Researcher: Which surface does the binder cover? The target is an N-acetylmuramidase family protein from an unclassified Flavobacterium, possibly just one domain of it.

Target: MKTGISENAFKKAAAKIGCEVRAVKAVDKVESKGSGFLSTGEVKILFEPHIFWKELRKVGVNPIVSDICYPKQGTKPYGKESQQHARLQKAVVINRNAALMSASWGRFQIMGFNFKLCGCKTLQEFINKMNESEESQLDLFVNYIINSYLDDELIEKDWKSFAFQYNGPLYYKNNYDGKLNTAYNLMK

Starting binder: MLTLEELIAEDNNGDTSKTVKLIKAVERAFDEEMPDKDPTERGLTSFYIGLRNHEGFDVDLEELLASQ

Computed backbone of the complex, before any changes:
């Protein structure tokens, strides 16, 4: 119930974007790293200390607050996937909204600060929907694609431009555009 | 749906004093990284969203401004 994305959910996602179902499935296969939930039932997250630094500064909080808040990405190891909720809770104690905005969430690893691009009016609405199901996480992802103007890339199957925007300028080091093209061609 | 200007303003907590500078820096970065693409408003907005999301970009907003 919480996990799994039905064929109908993929069809609805593609219809909303205006692209082929195969394009959505290819993105899911390549860009997701499996389930949007941990075996504990908690939403899959990754807490980003350098984003937490930036979010605290935006609200006028002194960011020199903890070993989980620093300006430069990679200053300390991120730890294991099983440790991410504990890391998030340390940040929540400092400033809840900044902490939640500073993690990536769910199957598609959407940053919390993108909640409006996901079609949510509030951060809490985003968190609730991330906790609901993988199909709810897909709906958030679909809204993100549309509102971040990546729908044309999926319609046109412009895998290089999609991977550049979604995976970053070093997308070619892991062959993301090639993986997307291969996954798309294997789908029926 | 937010425009590029609105996104930049929101990311800076409503402070628009650097918005024009940031838009121009985004345009220069886009032209460098996406030379085969026209710098449409939607393309620049998508590119900006990518910049703020990714660990793999060498470009941070503060660093982007500093490089000007």
């Amino acid at each position: 119930m919480k996990t799994g994305i039905s064929e109908n959910a993929f069809k609805k996602a593609a219809a909303k974007i205006g692209c082929e179902v195969r394009a959505v499935k290819a993105v899911d296969k390549v860009e997701s790293k499996g389930s949007g939930f941990l075996s504990t039932g908690e939403v899959k997250i990754l807490f980003e200390p350098h984003i937490f630094w930036k979010e605290l500064r935006k609200v006028g909080v002194n960011p020199i607050v903890s070993d989980i808040c620093y300006p430069k990405q990679g200053t300390k190891p991120y730890g294991k996937e099983s440790q991410q909720h504990a890391r998030l809770q340390k940040a929540v104690v400092i400033n809840r909204n900044a902490a939640l905005m500073s993690a990536s969430w769910g199957r598609f690893q959407i940053m919390g600060f993108n909640f409006k691009l996901c079609g949510c009016k509030t951060l809490q609405e985003f968190i609730n929907k991330m906790n609901e199901s993988e199909e709810s996480q897909l709906d958030l992802f679909v809204n993100y694609i549309i509102n971040s103007y990546l729908d044309d890339e999926l319609i046109e199957k412009d895998w290089k431009s999609f991977a550049f925007q979604y995976n970053g300028p070093l997308y070619y080091k892991n062959n993301y555009d090639g993986k997307l093209n291969t996954a798309y061609n294997l789908m029926k | 749906m937010l425009t590029l200007e609105e996104l930049i303003a929101e990311d800076n907590n409503g402070d628009t004093s650097k918005t024009v500078k940031l838009i121009k820096a985004v345009e220069r970065a886009f032209d460098e990284e996406m030379p085969d693409k026209d710098p449409t408003e939607r393309g620049l907005t998508s590119f900006y969203i990518g910049l703020r999301n990714h660990e793999g970009f060498d470009v941070d907003l503060e660093e982007l401004l500093a490089s000007q």

Modeller: It covers a largely helical face, with aromatic residues such as the target's F113, Y144, Y149 and F164 among polar and charged ones. The binder's third helix makes most of the contacts. All structures and binding effects here come from calculation rather than experiment.

Researcher: The first design changes that helix: S to Q at position 46, R to Y at 52 and E to N at 55. What happens?

Modeller: Computed binding goes down sharply. In the parent, the best design so far, S46 hydrogen bonds to the target's Q165 and S148 backbone, and R52 lies against its F113 and bonds to N114. The new design has no reliable placement, so no single swap can be blamed.

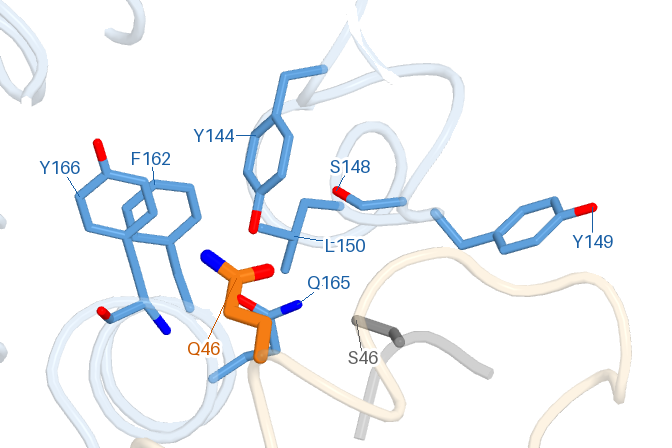
S to Q at 46, overlaid near the target's S148, Y149 and Q165, with the old side chain gray, the new one orange and target residues blue. Throughout, dashed lines are the polar contacts of just the one model drawn; the text counts only contacts that most of the models share.

Researcher: What about H to E at 54, in the same helix?

Modeller: Predicted affinity is lower. H54 hydrogen bonds to the target's Y166 backbone and rests against Y166, N167 and G168. Glutamate only grazes N167 to P169, probably because it lacks both the ring and a hydrogen to donate.

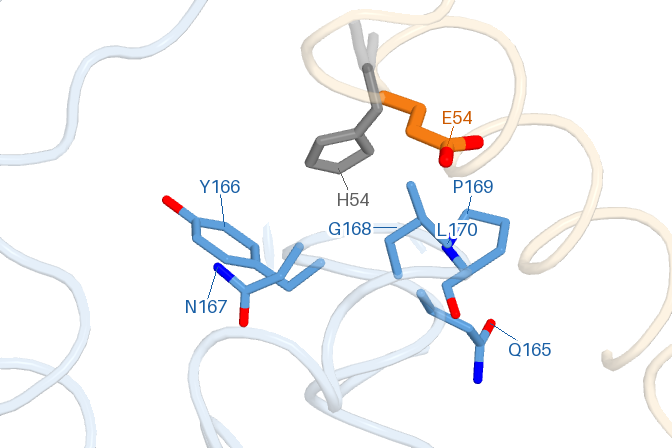
H to E at 54, beside the target's Y166 to P169.

Researcher: And F to P at 57, in the following loop?

Modeller: The prediction is essentially unchanged, so the parent stays. F57 lies on the target's G168 and P169, while proline meets its E55 and F113 instead. An aromatic ring seems dispensable here.

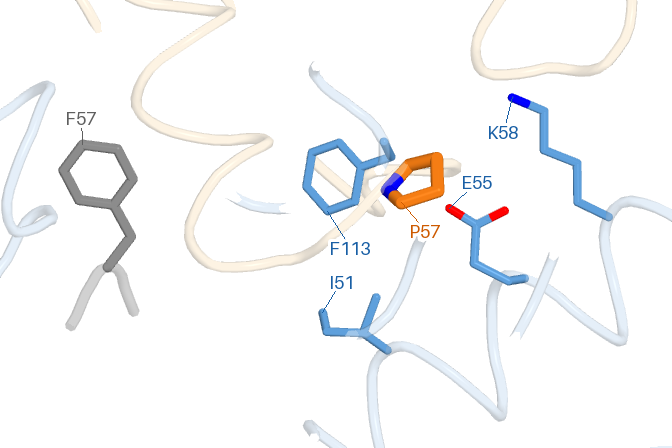
F to P at 57, with the target's I51, E55, K58 and F113.

Researcher: How does N to M at 53, in the third helix, fare?

Modeller: It comes out far behind in the prediction. N53 hydrogen bonds to the target's N114 and Y144, and with methionine the binder finds no dependable position. The site appears to need a compact polar group.

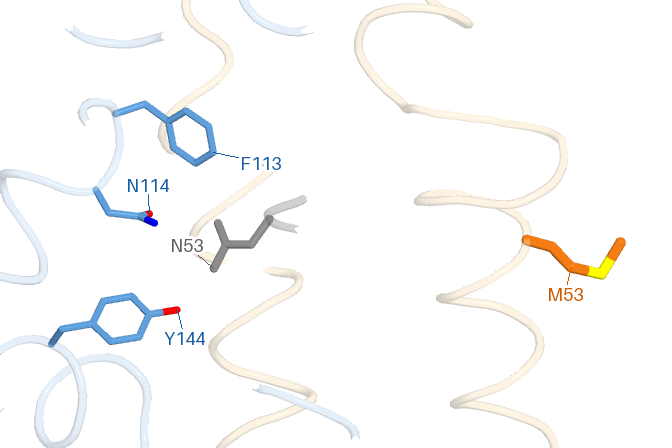
N to M at 53, overlaid near the target's F113, N114 and Y144.

Researcher: Suppose N to M at 53 comes with R to Y at 42 and G to F at 56.

Modeller: That design is much less likely to bind, by the model, and its placement is uncertain. Tyrosine cannot keep R42's salt bridges to the target's D151 and D152, while G56 has no steady contact to lose. Since M53 alone causes a large drop, we learn little about the other two.

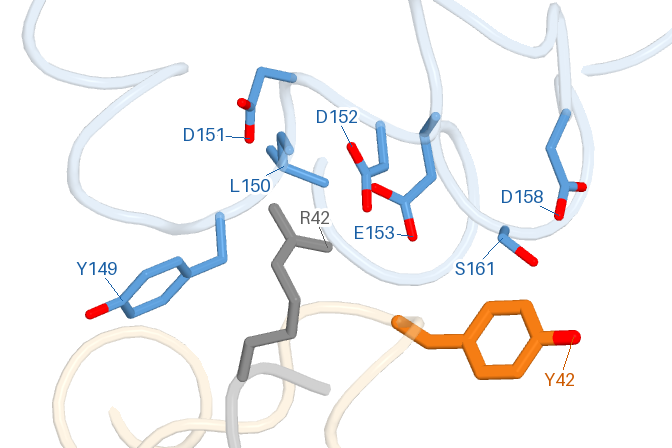
R to Y at 42, overlaid near the target's Y149, D151 and D152.

Researcher: What does E to D at 10 do in the first helix?

Modeller: Computed binding holds about level, and the swap is not kept. E10's salt bridge to the target's K116 goes, as does a bond from the binder's D11 backbone to K58, which D10 only brushes. These links seem to matter little.

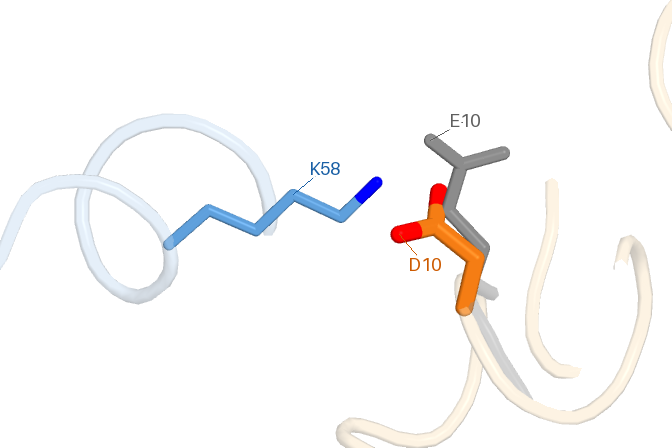
E to D at 10, with the target's K58.

Researcher: And E to D at 62, in the fourth helix?

Modeller: Predicted affinity hardly moves, so the parent remains. E62 just skims the target's R57, and the shorter aspartate has no lasting contact. There is little to lose.

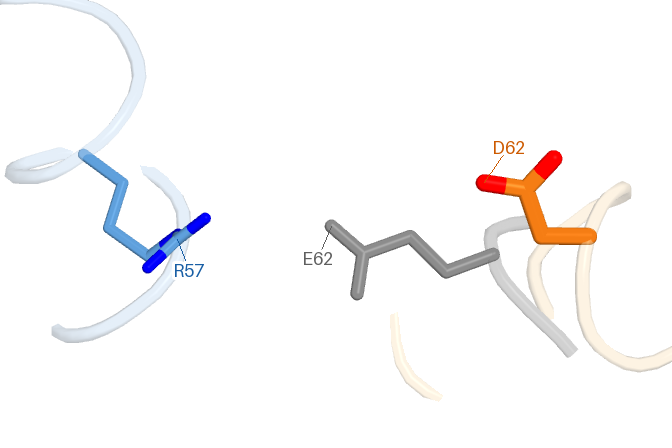
E to D at 62, with the target's R57.

Researcher: Back in the third helix, what about F to H at 47?

Modeller: Computed binding falls steeply. F47 sits against the target's F164, and the histidine design has no well-defined pose. A smaller, more polar ring is presumably a poor partner for that hydrophobic surface.

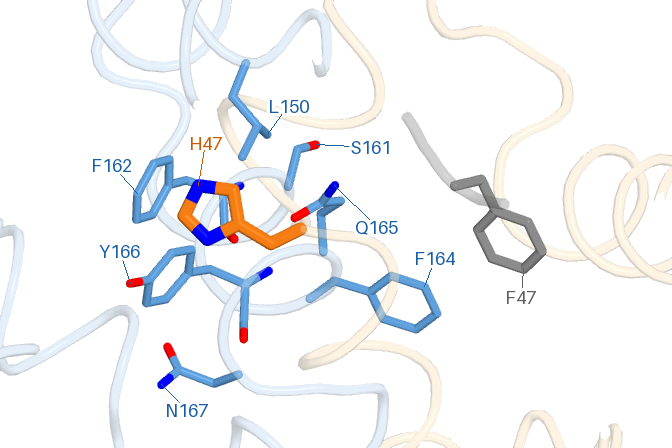
F to H at 47, overlaid near the target's F164 and Q165.

Researcher: What about R to Y at 42, F to Y at 57 and D to S at 60?

Modeller: Predicted affinity is much lower, with no trustworthy pose. R42's salt bridges are forfeited, the ring lying on the target's G168 and P169 gains a hydroxyl, and D60 has no steady contact to give up. The lost charge is a plausible cause, but it is not isolated.

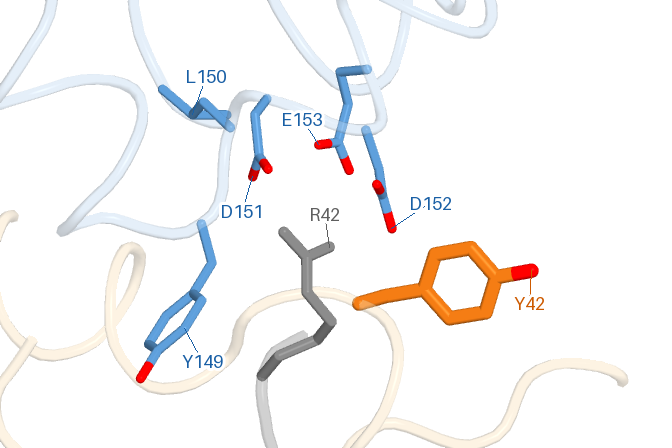
R to Y at 42, overlaid beside the target's Y149 to E153.

Researcher: How about H to L at 54?

Modeller: It comes out behind in the prediction, and the model cannot place it with confidence. Like glutamate, leucine has no side-chain donor for the target's Y166 backbone. Both results suggest that histidine's polar ring suits this spot.

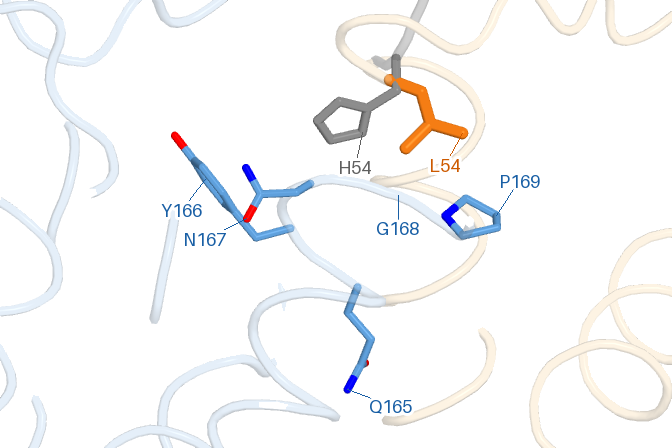
H to L at 54, beside the target's Y166, N167 and G168.

Researcher: Next are A to L at 25, T to V at 45 and E to Y at 55.

Modeller: Computed binding goes up greatly, and this becomes the parent. The binder's E55 sits near the target's E48, a like charge. Y55 removes that pairing, lies against the target's P169 and bonds through its backbone to K54. V45 meets the target's Y149 as threonine does, and position 25 still has no steady contact.

Elsewhere, the binder's L2 backbone gains a bond to Y149 and its L51 reaches F164, while its S46 loses the bond to S148. Relief of repulsion is a reasonable explanation, though the three swaps share the credit.

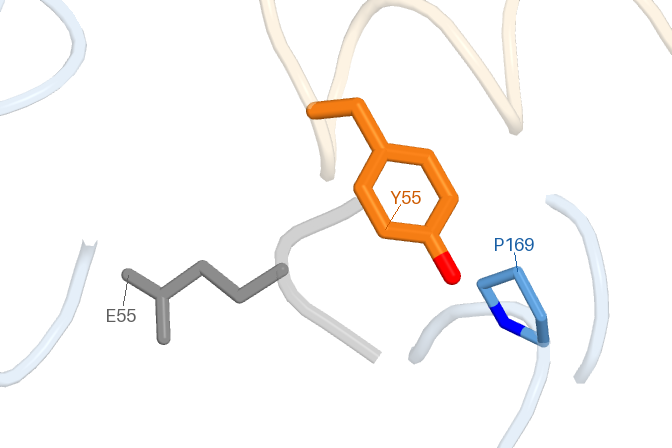
E to Y at 55, with the target's P169.

Researcher: On that parent, what about L to K at 2, I to V at 8 and R to Q at 28?

Modeller: The design is less likely to bind, by the model. L2's backbone bond to the target's Y149 gives way to a faint touch from lysine. Positions 8 and 28 have no steady target contact before or after, but could affect the binder's fold.

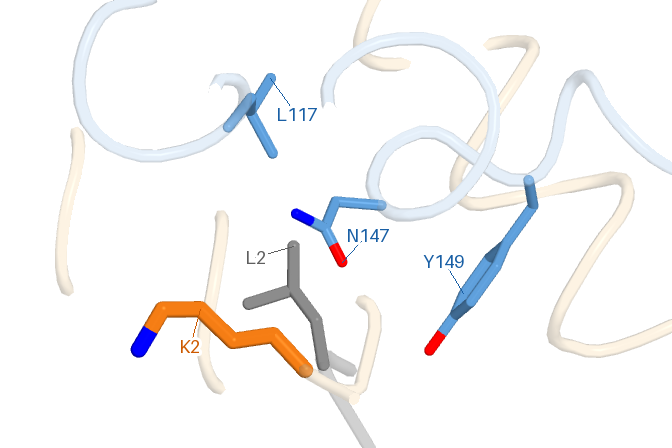
L to K at 2, near the target's L117, N147 and Y149.

Researcher: And M to F at 34, in the loop after the second helix?

Modeller: Predicted affinity is higher, making this the new parent. M34 meets only the target's F164, whereas phenylalanine also covers K160 and S161. The broad ring probably fills that patch better. The binder's S46 regains its bond to S148 and its L64 reaches P169, although its D11, N13 and K37 lose polar links.

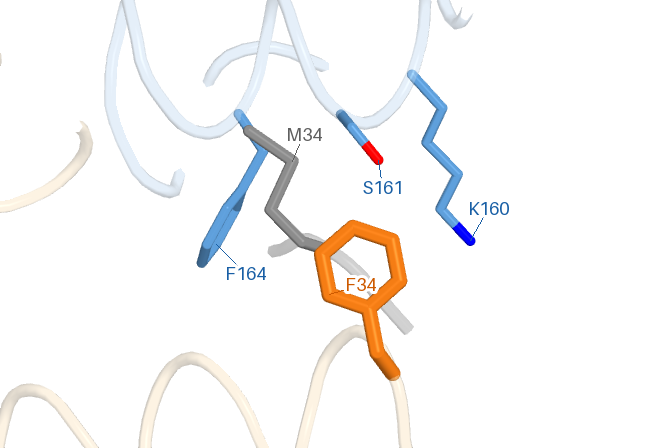
M to F at 34, against the target's K160, S161 and F164.

Researcher: What follows from F to W at 34, R to Y at 42 and L to W at 64?

Modeller: Computed binding drops a long way. W34 covers the same residues as phenylalanine, and W64 trades the target's L170 for F164 while keeping P169. Y42 still meets the target's Y149 but loses the salt bridges to D151 and D152. That loss fits every design with Y42, though the bulky tryptophans may contribute.

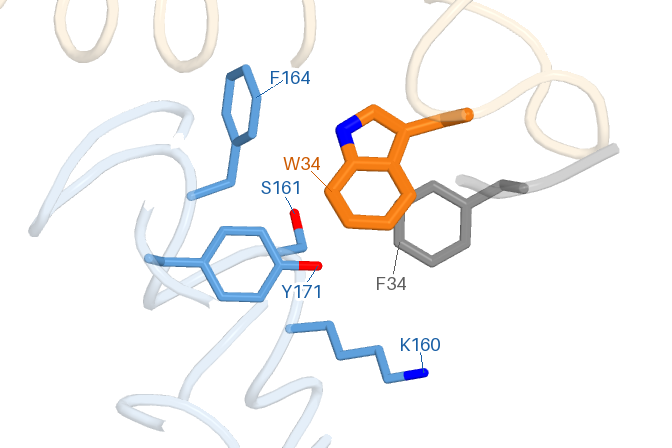
F to W at 34, near the target's K160, S161, F164 and Y171.

Researcher: What about N to Y at 53?

Modeller: The design lands far behind in the prediction, without a settled pose. In this parent, N53 nestles against the target's M111 and hydrogen bonds to its backbone and to N114. Tyrosine, like methionine, is larger and lacks the amide that seems to fit here.

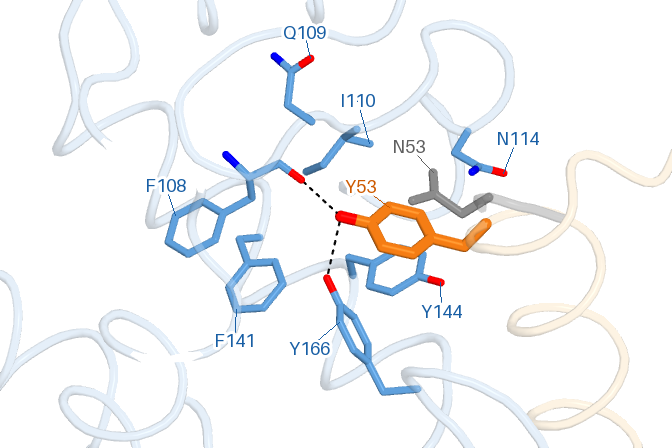
N to Y at 53, among the target's Q109, I110, N114 and Y144.

Researcher: And F to L at 30, R to K at 52 and L to R at 64?

Modeller: By the model, binding is far less likely, and no clear pose emerges. In the parent, F30 lies against the target's F164 and Q165, R52 engages F113 and N114, and L64 covers P169 and L170. A lost ring, a shorter basic side chain or a charge on a hydrophobic patch could each be responsible.

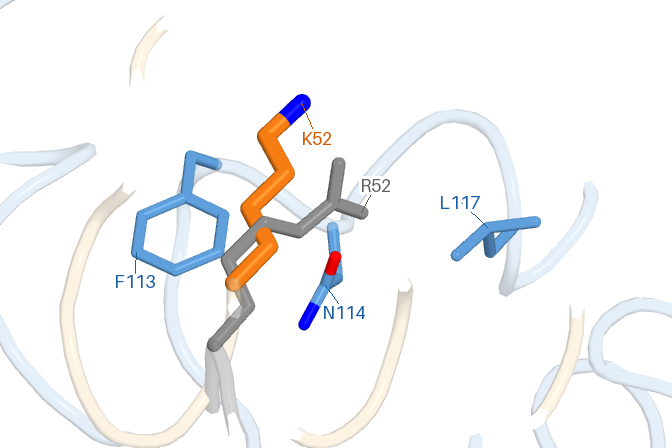
R to K at 52, near the target's F113, N114 and L117.

Researcher: What about A to I at 29, S to T at 46 and I to L at 49?

Modeller: Predicted affinity is far lower. T46 keeps the bond to the target's S148 backbone but loses the one to Q165, and shifts from Y149 to L150. L49 keeps the target's L117 and S148 but misses Y144. I29 loses alanine's slight touch on F164, and the binder's L64 leaves P169. The fit seems sensitive to shape, though no swap is isolated.

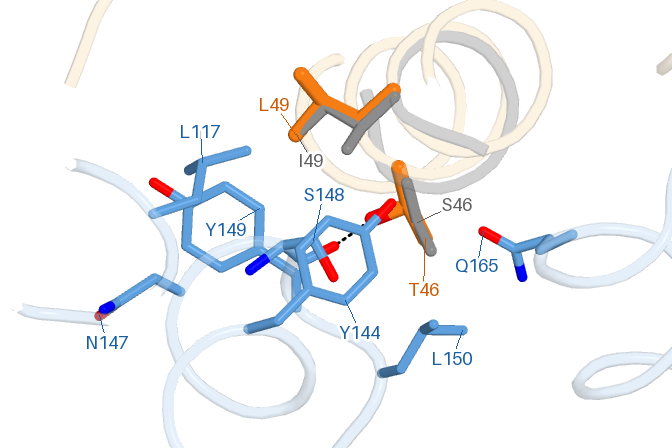
S to T at 46 and I to L at 49, near the target's L117, Y144, S148 and Q165.

Researcher: Which design is best overall?

Modeller: The one carrying L25, F34, V45 and Y55. It comes out far ahead of the start in the prediction, with a confidently modelled interface.

Final binder: MLTLEELIAEDNNGDTSKTVKLIKLVERAFDEEFPDKDPTERGLVSFYIGLRNHYGFDVDLEELLASQ

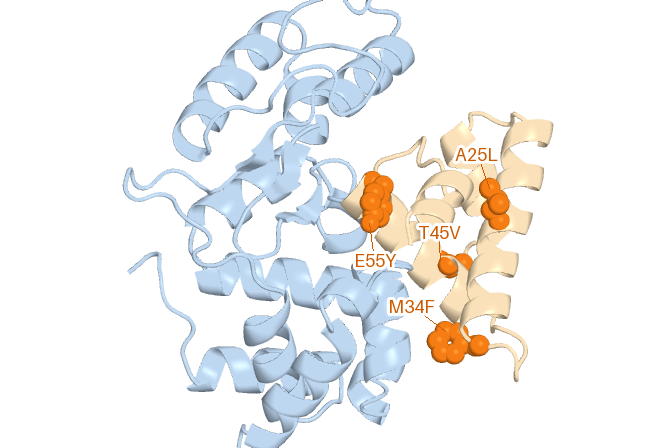
The final complex, with the target pale blue, the binder pale orange and side chains that differ from the start as orange spheres.

Researcher: So what does this target want from a binder?

Modeller: The predictions favor phenylalanine at binder positions 34 and 47 against the target's F164, a compact amide at 53 for N114, and histidine at 54 for the Y166 backbone. Single swaps support each of these.

Less directly, from grouped swaps, they favor R42 facing the target's D151 and D152, a small S46 bonding to S148 and Q165, I49 against L117 and Y144, and R52 beside F113. The same evidence supports keeping F30 and L64 on their hydrophobic patches. The binder's positions 10, 57 and 62 tolerate the single swaps tried. The predictions argue against bulk at 53, a polar ring at 47 and, more tentatively, an uncharged residue at 42 or an acid at 55 near the target's E48.